Side-chain replacements in a minibinder against a bacterial phosphopantetheine-binding protein

The target was a bacterial phosphopantetheine-binding protein, possibly a single domain of it: RRALPAPDSDAYVSREYEAPQGEVEQLLAQLWAELLRVDQVGRHDNFFELGGHSLLAVTLIERMRQAGLSADVRVLFSQPTLAALGAAIGSGREVDVPVNRIVP

The starting binder had 77 residues: PTPEIRRLRRLIARDTRIKARLRRVDRRIGQRYEEAEGDGRRRAELRRQLAVVGSRMDAVNRDLGRLRRQLARAEAQ

A model of the two together, with the target as the first chain:
Amino acid sequence: RRALPAPDSDAYVSREYEAPQGEVEQLLAQLWAELLRVDQVGRHDNFFELGGHSLLAVTLIERMRQAGLSADVRVLFSQPTLAALGAAIGSGREVDVPVNRIVP
Amino acid sequence: PTPEIRRLRRLIARDTRIKARLRRVDRRIGQRYEEAEGDGRRRAELRRQLAVVGSRMDAVNRDLGRLRRQLARAEAQ
Repeated sequence: RRALPAPDSDAYVSREYEAPQGEVEQLLAQLWAELLRVDQVGRHDNFFELGGHSLLAVTLIERMRQAGLSADVRVLFSQPTLAALGAAIGSGREVDVPVNRIVP
Repeated sequence: PTPEIRRLRRLIARDTRIKARLRRVDRRIGQRYEEAEGDGRRRAELRRQLAVVGSRMDAVNRDLGRLRRQLARAEAQ
């Protein structure tokens, strides 16, 4: 919306919700919602603006690995949106969808 | 605005500032955690520091949620 180094006030009037796109983002949204205790996670939501912090980021990476998704925590520190994390997984290493995957 | 509403707004502002300071500390420690890739002992120590900061941020977030609900109720009266 506006000026640089925005204070937290932009979080109140922020981005429209956009649903997660694709299987990876949908799985990530579920994990974020559970860890952050929020009802809904949009693809442009910022992990740290939703109440995340670095320990939760590390925990998220561990849970992702248990679900077969490999990512480096550095992605979340540098590009903290759901979409950016999903892109790093999808374009990077292992786009490993579990054998018993959830069909759309 | 009532004295209660003014008090709640001040407490929310204070907690918001505390949260901002904690977020900066959390980012610095998280950056050091990122930089310590491959050093498991150092990452374990940094993870302990992150747990302390994270616990404080969680508490502030819960307090902000409570205060905002109280403010909403006071404003609805």

Two binder helices lay across a site made of the target's loop residue H53 and its helical residues F48, S54, L55, V58, E62 and R74. All structures and changes in binding described here were computed, and none was checked by measurement. Each design was made from, and compared with, the current lead, initially the starting binder. Replacements always refer to the binder.

Design 1. R23W+D26H altered the first helix, where R23 rested on target F48, and D26 touched target H53 and hydrogen-bonded to the side chain and backbone of target S54. The variant was predicted to be a large regression from the current lead. No reliable bound structure emerged. Losing the aspartate's hydrogen bonds was a plausible cause, but the two replacements could not be judged separately.

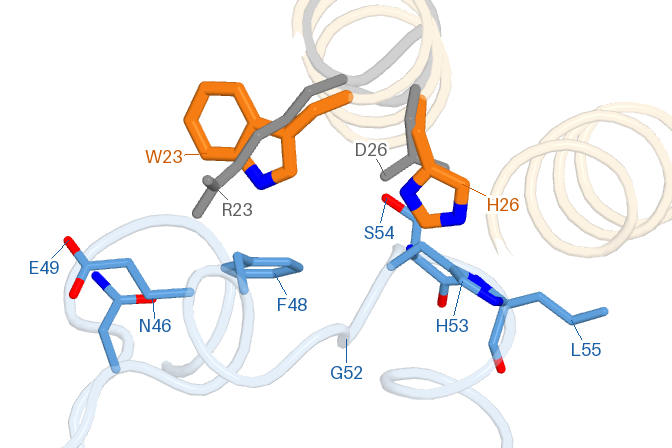
R23W+D26H overlaid on the earlier pose near target F48, H53 and S54, with old side chains gray, new ones orange and target residues blue. Each close-up shows one of several predicted models, with close polar atoms joined by dashes; only those that persist from model to model count as bonds in the text.

Design 2. D26Q+E37R replaced the same aspartate and a loop glutamate that had no lasting contact with the target. Predicted binding trailed that of the current lead by far, and the binder found no dependable position. Glutamine can form hydrogen bonds, but is longer and uncharged, so it may have fitted target S54 poorly.

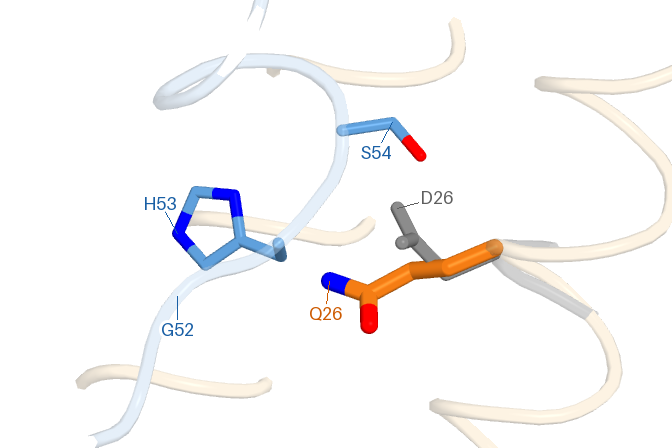
D26Q overlaid on the earlier pose, beside target G52, H53 and S54.

Design 3. D58Q removed a second-helix aspartate that hydrogen-bonded to target H53. With this replacement, binding was expected to weaken. Q58 only grazed the histidine, suggesting that the short carboxylate made the better partner for its ring.

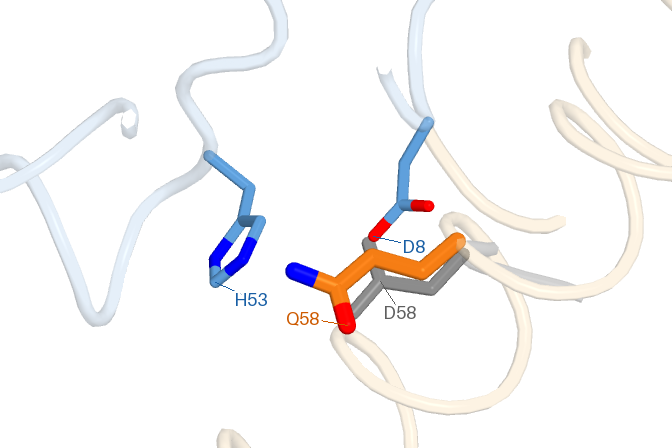
D58Q near target D8 and H53, with the old binder overlaid on the new pose.

Design 4. D58A+N61T changed that aspartate again, along with N61, which brushed target G51. The computed result was a large step down from the current lead. Neither new side chain kept steady contact, and the binder shifted. The missing bond to target H53 probably contributed, though T61 may have added to the loss.

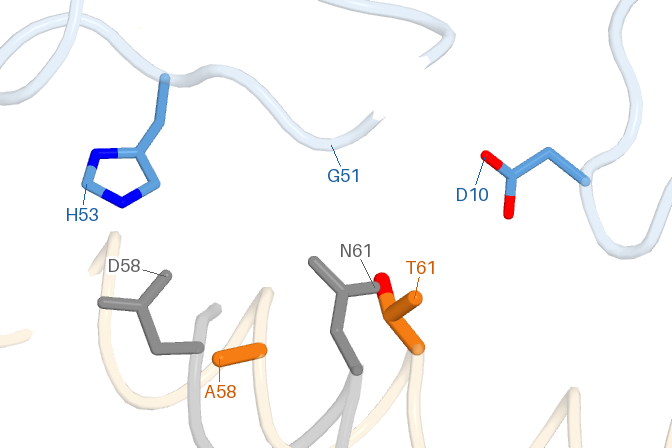
D58A+N61T beside target D10, G51 and H53.

Design 5. D26G+D58G removed the side chains bonded to target S54 and H53. Modelled binding fell far behind that of the current lead, with no credible arrangement of the complex. Glycine has no side chain to accept a hydrogen bond and also tends to destabilize helices, so either effect could have been responsible.

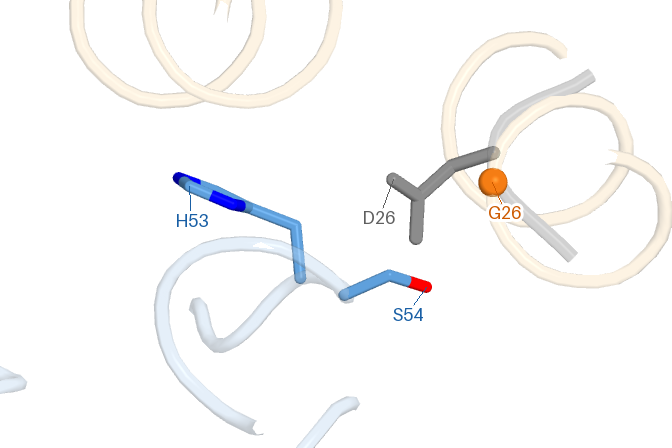
D26G overlaid on the earlier pose, near target H53 and S54.

Design 6. E34Q+L50I changed first-helix E34, which lay against target R74, and second-helix L50, which lay against target S54 and L55. The pair was predicted to weaken binding greatly. The binder's placement became uncertain. Glutamine gave up a charge near the arginine, while isoleucine branches closer to the backbone than leucine and may have packed less well.

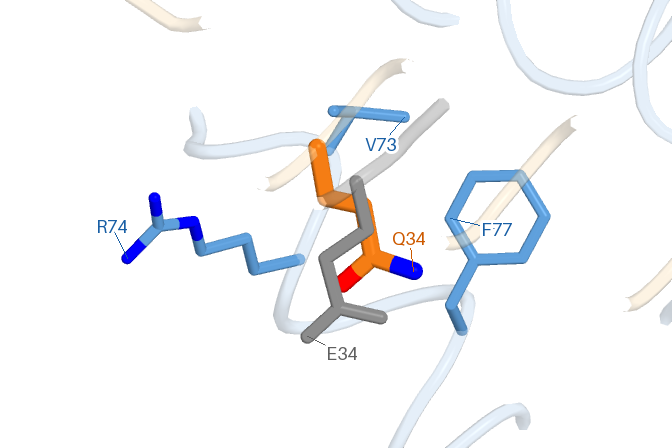
E34Q beside target V73, R74 and F77.

Design 7. M57Q replaced a second-helix methionine that packed against target H53. The prediction showed essentially no change from the current lead, which was retained. Although the binder shifted, Q57 still lay against the histidine. A flexible side chain of similar length apparently served whether it was polar or not.

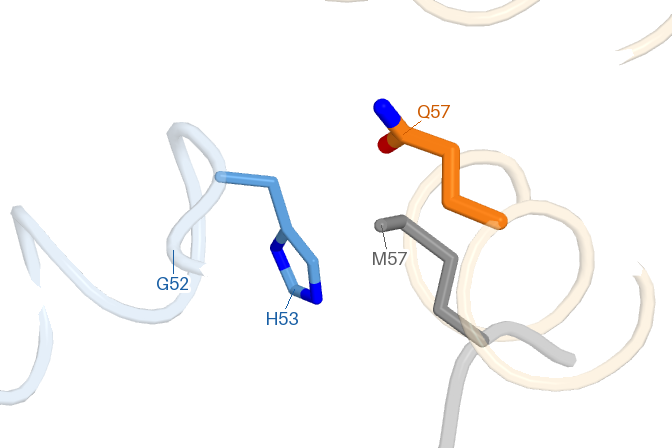
M57Q beside target G52 and H53.

Design 8. Y33F+G54E removed the hydroxyl from first-helix Y33, which rested on target V58, and added a side chain at second-helix G54, which skimmed target H53. Computed binding trailed that of the current lead. F33 still met target V58, while E54 hydrogen-bonded to target H53 and the backbone of target S54 and L55. The binder moved, its Q31 reaching target F77 and its M57 leaving target H53. The new bonds may not have repaid the cost of displacing the binder and burying a charge.

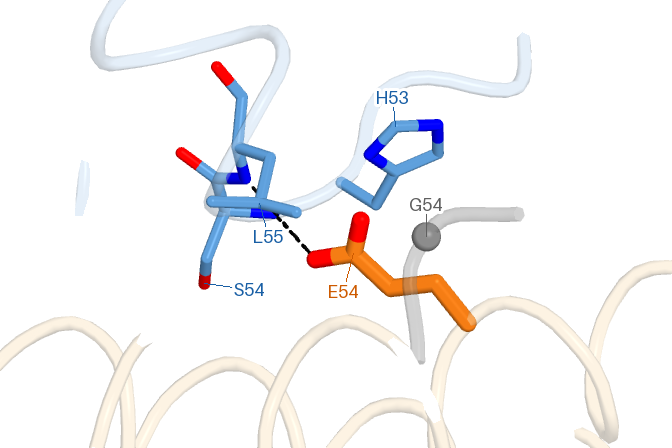
G54E beside target H53, S54 and L55.

Design 9. D26E+E34I lengthened the acid bonded to target S54 and put a hydrophobic residue in place of the glutamate against target R74. Binding was expected to weaken sharply, and no trustworthy complex was obtained. Charge alone may not have sufficed at position 26, although E34I could also explain the result.

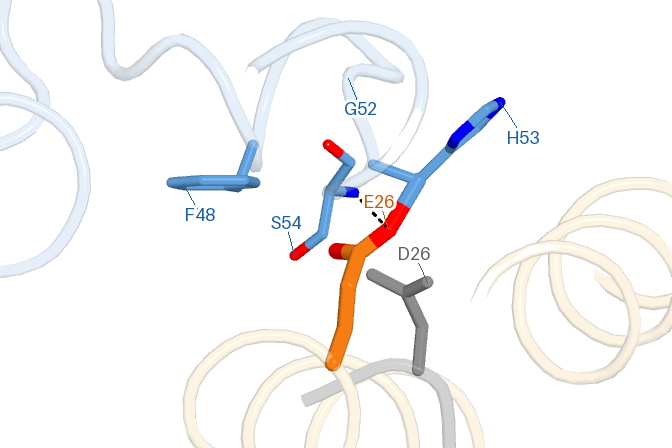
D26E near target F48, G52, H53 and S54.

Design 10. Y33F+L50V changed the tyrosine on target V58 and shortened the leucine on target S54 and L55. This was a large predicted regression from the current lead, without a well-defined pose. Because F33 had kept its contact in design 8, suspicion fell on valine, which may have been too short to fill the leucine's place.

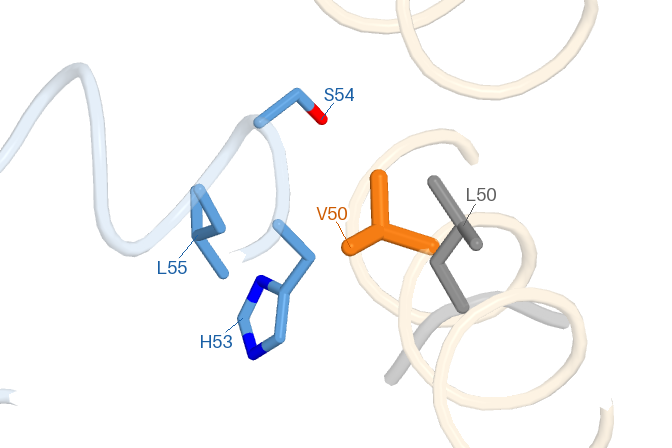
L50V beside target H53, S54 and L55.

Design 11. D26T+N61Q replaced the aspartate at target S54 and the asparagine at the edge of target G51. Predicted binding was far below that of the current lead, and the binder had no convincing placement. Every design lacking D26 had now fared this way. Each carried a second replacement, but the pattern suggested a need for aspartate's particular length and charge.

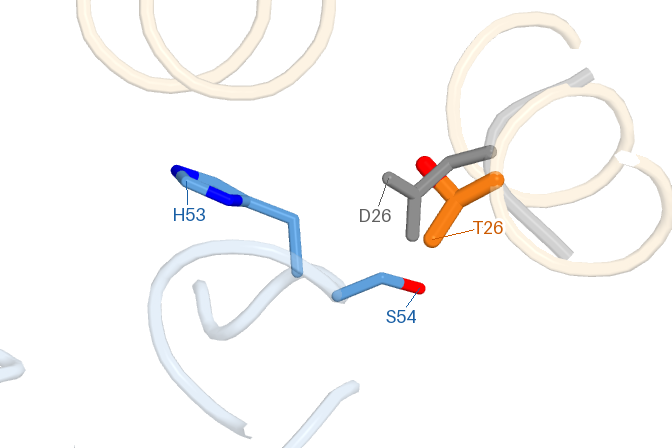
D26T overlaid on the earlier pose, near target H53 and S54.

Design 12. R27M+G30L changed two first-helix positions: R27 had no stable target contact, and G30 only brushed target S54 and F77. With both applied, binding was predicted to strengthen, and this design became the current lead. M27 settled on target F77, and L30 on target S54, V73 and F77. As the binder shifted, its D26 lost contact with target H53 and one of its backbone hydrogen bonds with target S54, and its L50 left that serine. Covering the hydrophobic patch probably outweighed these losses, though neither replacement could be credited alone.

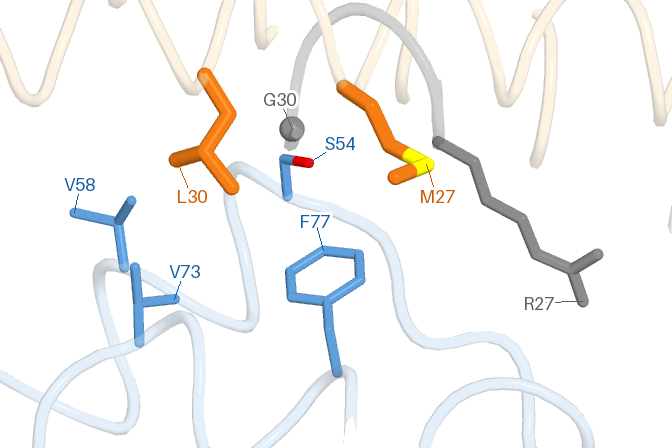
R27M+G30L beside target S54, V58, V73 and F77.

Design 13. G54W placed tryptophan at the binder glycine that lightly touched target H53. The model indicated a large regression from the current lead. W54 packed on the histidine, but the binder moved, breaking the contact of M57 with target H53 and the bond from D26 to the target S54 backbone. New hydrogen bonds joined Y33 to target E62 and E34 to the target V73 backbone, while binder R43 approached the like charge of target R65. As with glutamate, there seemed to be too little room for a large side chain.

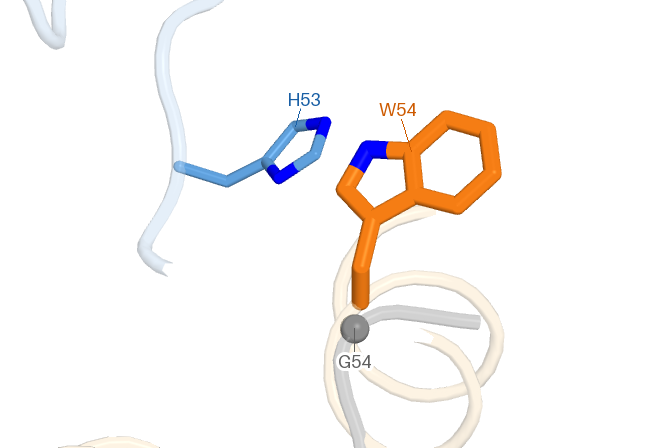
G54W beside target H53, with the old binder overlaid on the new pose.

Design 14. L50W enlarged the binder leucine that now rested on target L55. Computed binding lagged far behind that of the current lead, and no reliable pose remained. Together with the isoleucine and valine designs, this suggested a space suited to leucine's shape, where added hydrophobic bulk did not help.

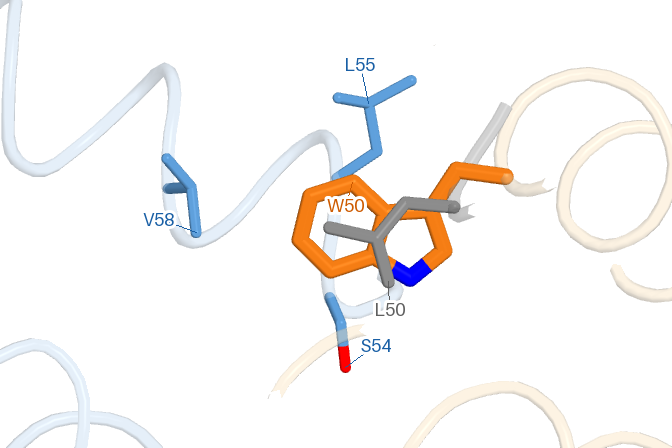
L50W near target S54, L55 and V58.

Design 15. Y33L exchanged the aromatic ring on target V58 for a shorter aliphatic side chain. Binding was expected to weaken. L33 scarcely reached the valine, and the binder shifted: its L30 met target I102 and its L50 regained target S54, but its R47 left target L55. The ring's reach probably helped hold the helix in place.

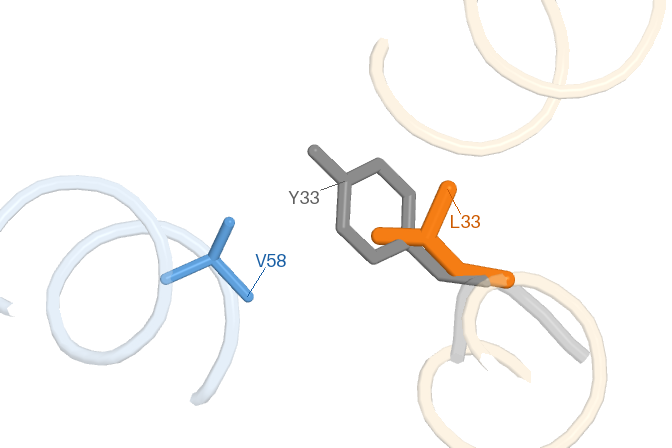
Y33L beside target V58, with the old binder overlaid on the new pose.

Design 16. R23W replaced an arginine that, in the current lead, no longer touched the target steadily. It was a predicted improvement and was carried forward. W23 packed against target F48 and F77, and binder L50 returned to target S54. The broad indole ring likely suited the two phenylalanines. This also pointed to D26H as the trouble in design 1, although the surrounding sequence had since changed.

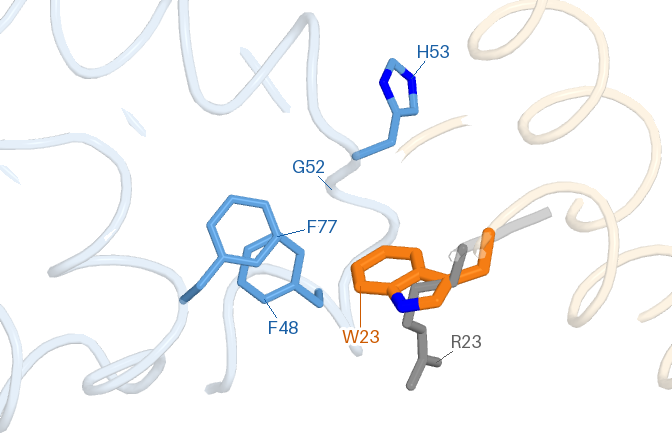
R23W beside target F48, G52, H53 and F77.

Design 17. L30F+N61F replaced the leucine then lying on target S54 and F77 and the asparagine grazing target G51. Predicted binding surpassed that of the current lead, and both replacements were kept. F30 spanned target S54, V58, V73 and F77, while F61 covered target L50 and G51. Binder E34, R47 and L50 lost contacts with target V73, T59 and S54, respectively. Broader nonpolar packing probably compensated, but each ring's share was unresolved.

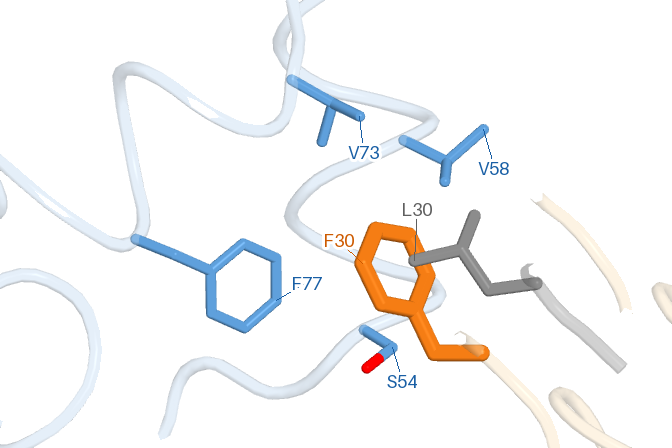
L30F beside target S54, V58, V73 and F77.

Design 17 was the best overall. It carried R23W+R27M+L30F+N61F in effect as R23W+R27M+G30F+N61F relative to the starting binder, had a confidently modelled interface, and was predicted to bind far better than the start: PTPEIRRLRRLIARDTRIKARLWRVDMRIFQRYEEAEGDGRRRAELRRQLAVVGSRMDAVFRDLGRLRRQLARAEAQ

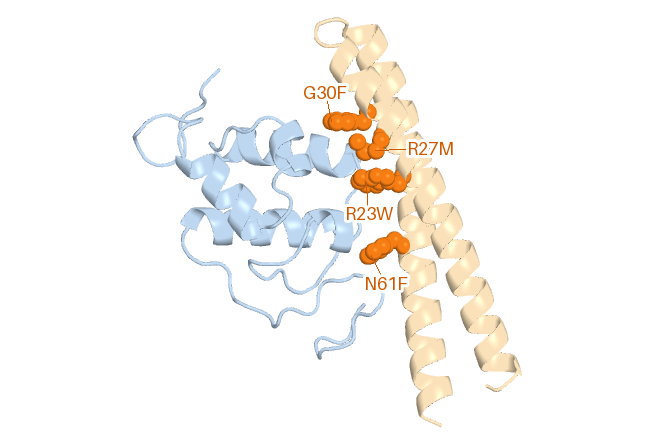
The final complex, with the target pale blue, the binder pale orange and side chains that differ from the start as orange spheres.

For this target, the predictions favored large hydrophobic side chains around a preserved polar center. Binder W23, M27 and F30 covered the patch formed by target F48, V58, V73 and F77, Y33 supplied a ring long enough to reach target V58, and F61 covered target L50 and G51. At the center, aspartates were favored at binder positions 26 and 58, hydrogen-bonding to target S54 and H53, respectively. Position 57 accepted methionine or glutamine. Binder R47 and R68 formed salt bridges with target E62 and D10, though neither was varied.

The predictions argued against replacing either aspartate, even with a close relative, exchanging binder L50 for a β-branched or bulkier residue, shortening Y33, or putting a large side chain at binder G54. Added bulk was favored where it met the target's hydrophobic surface, and disfavored where it crowded the region around target H53 and L55.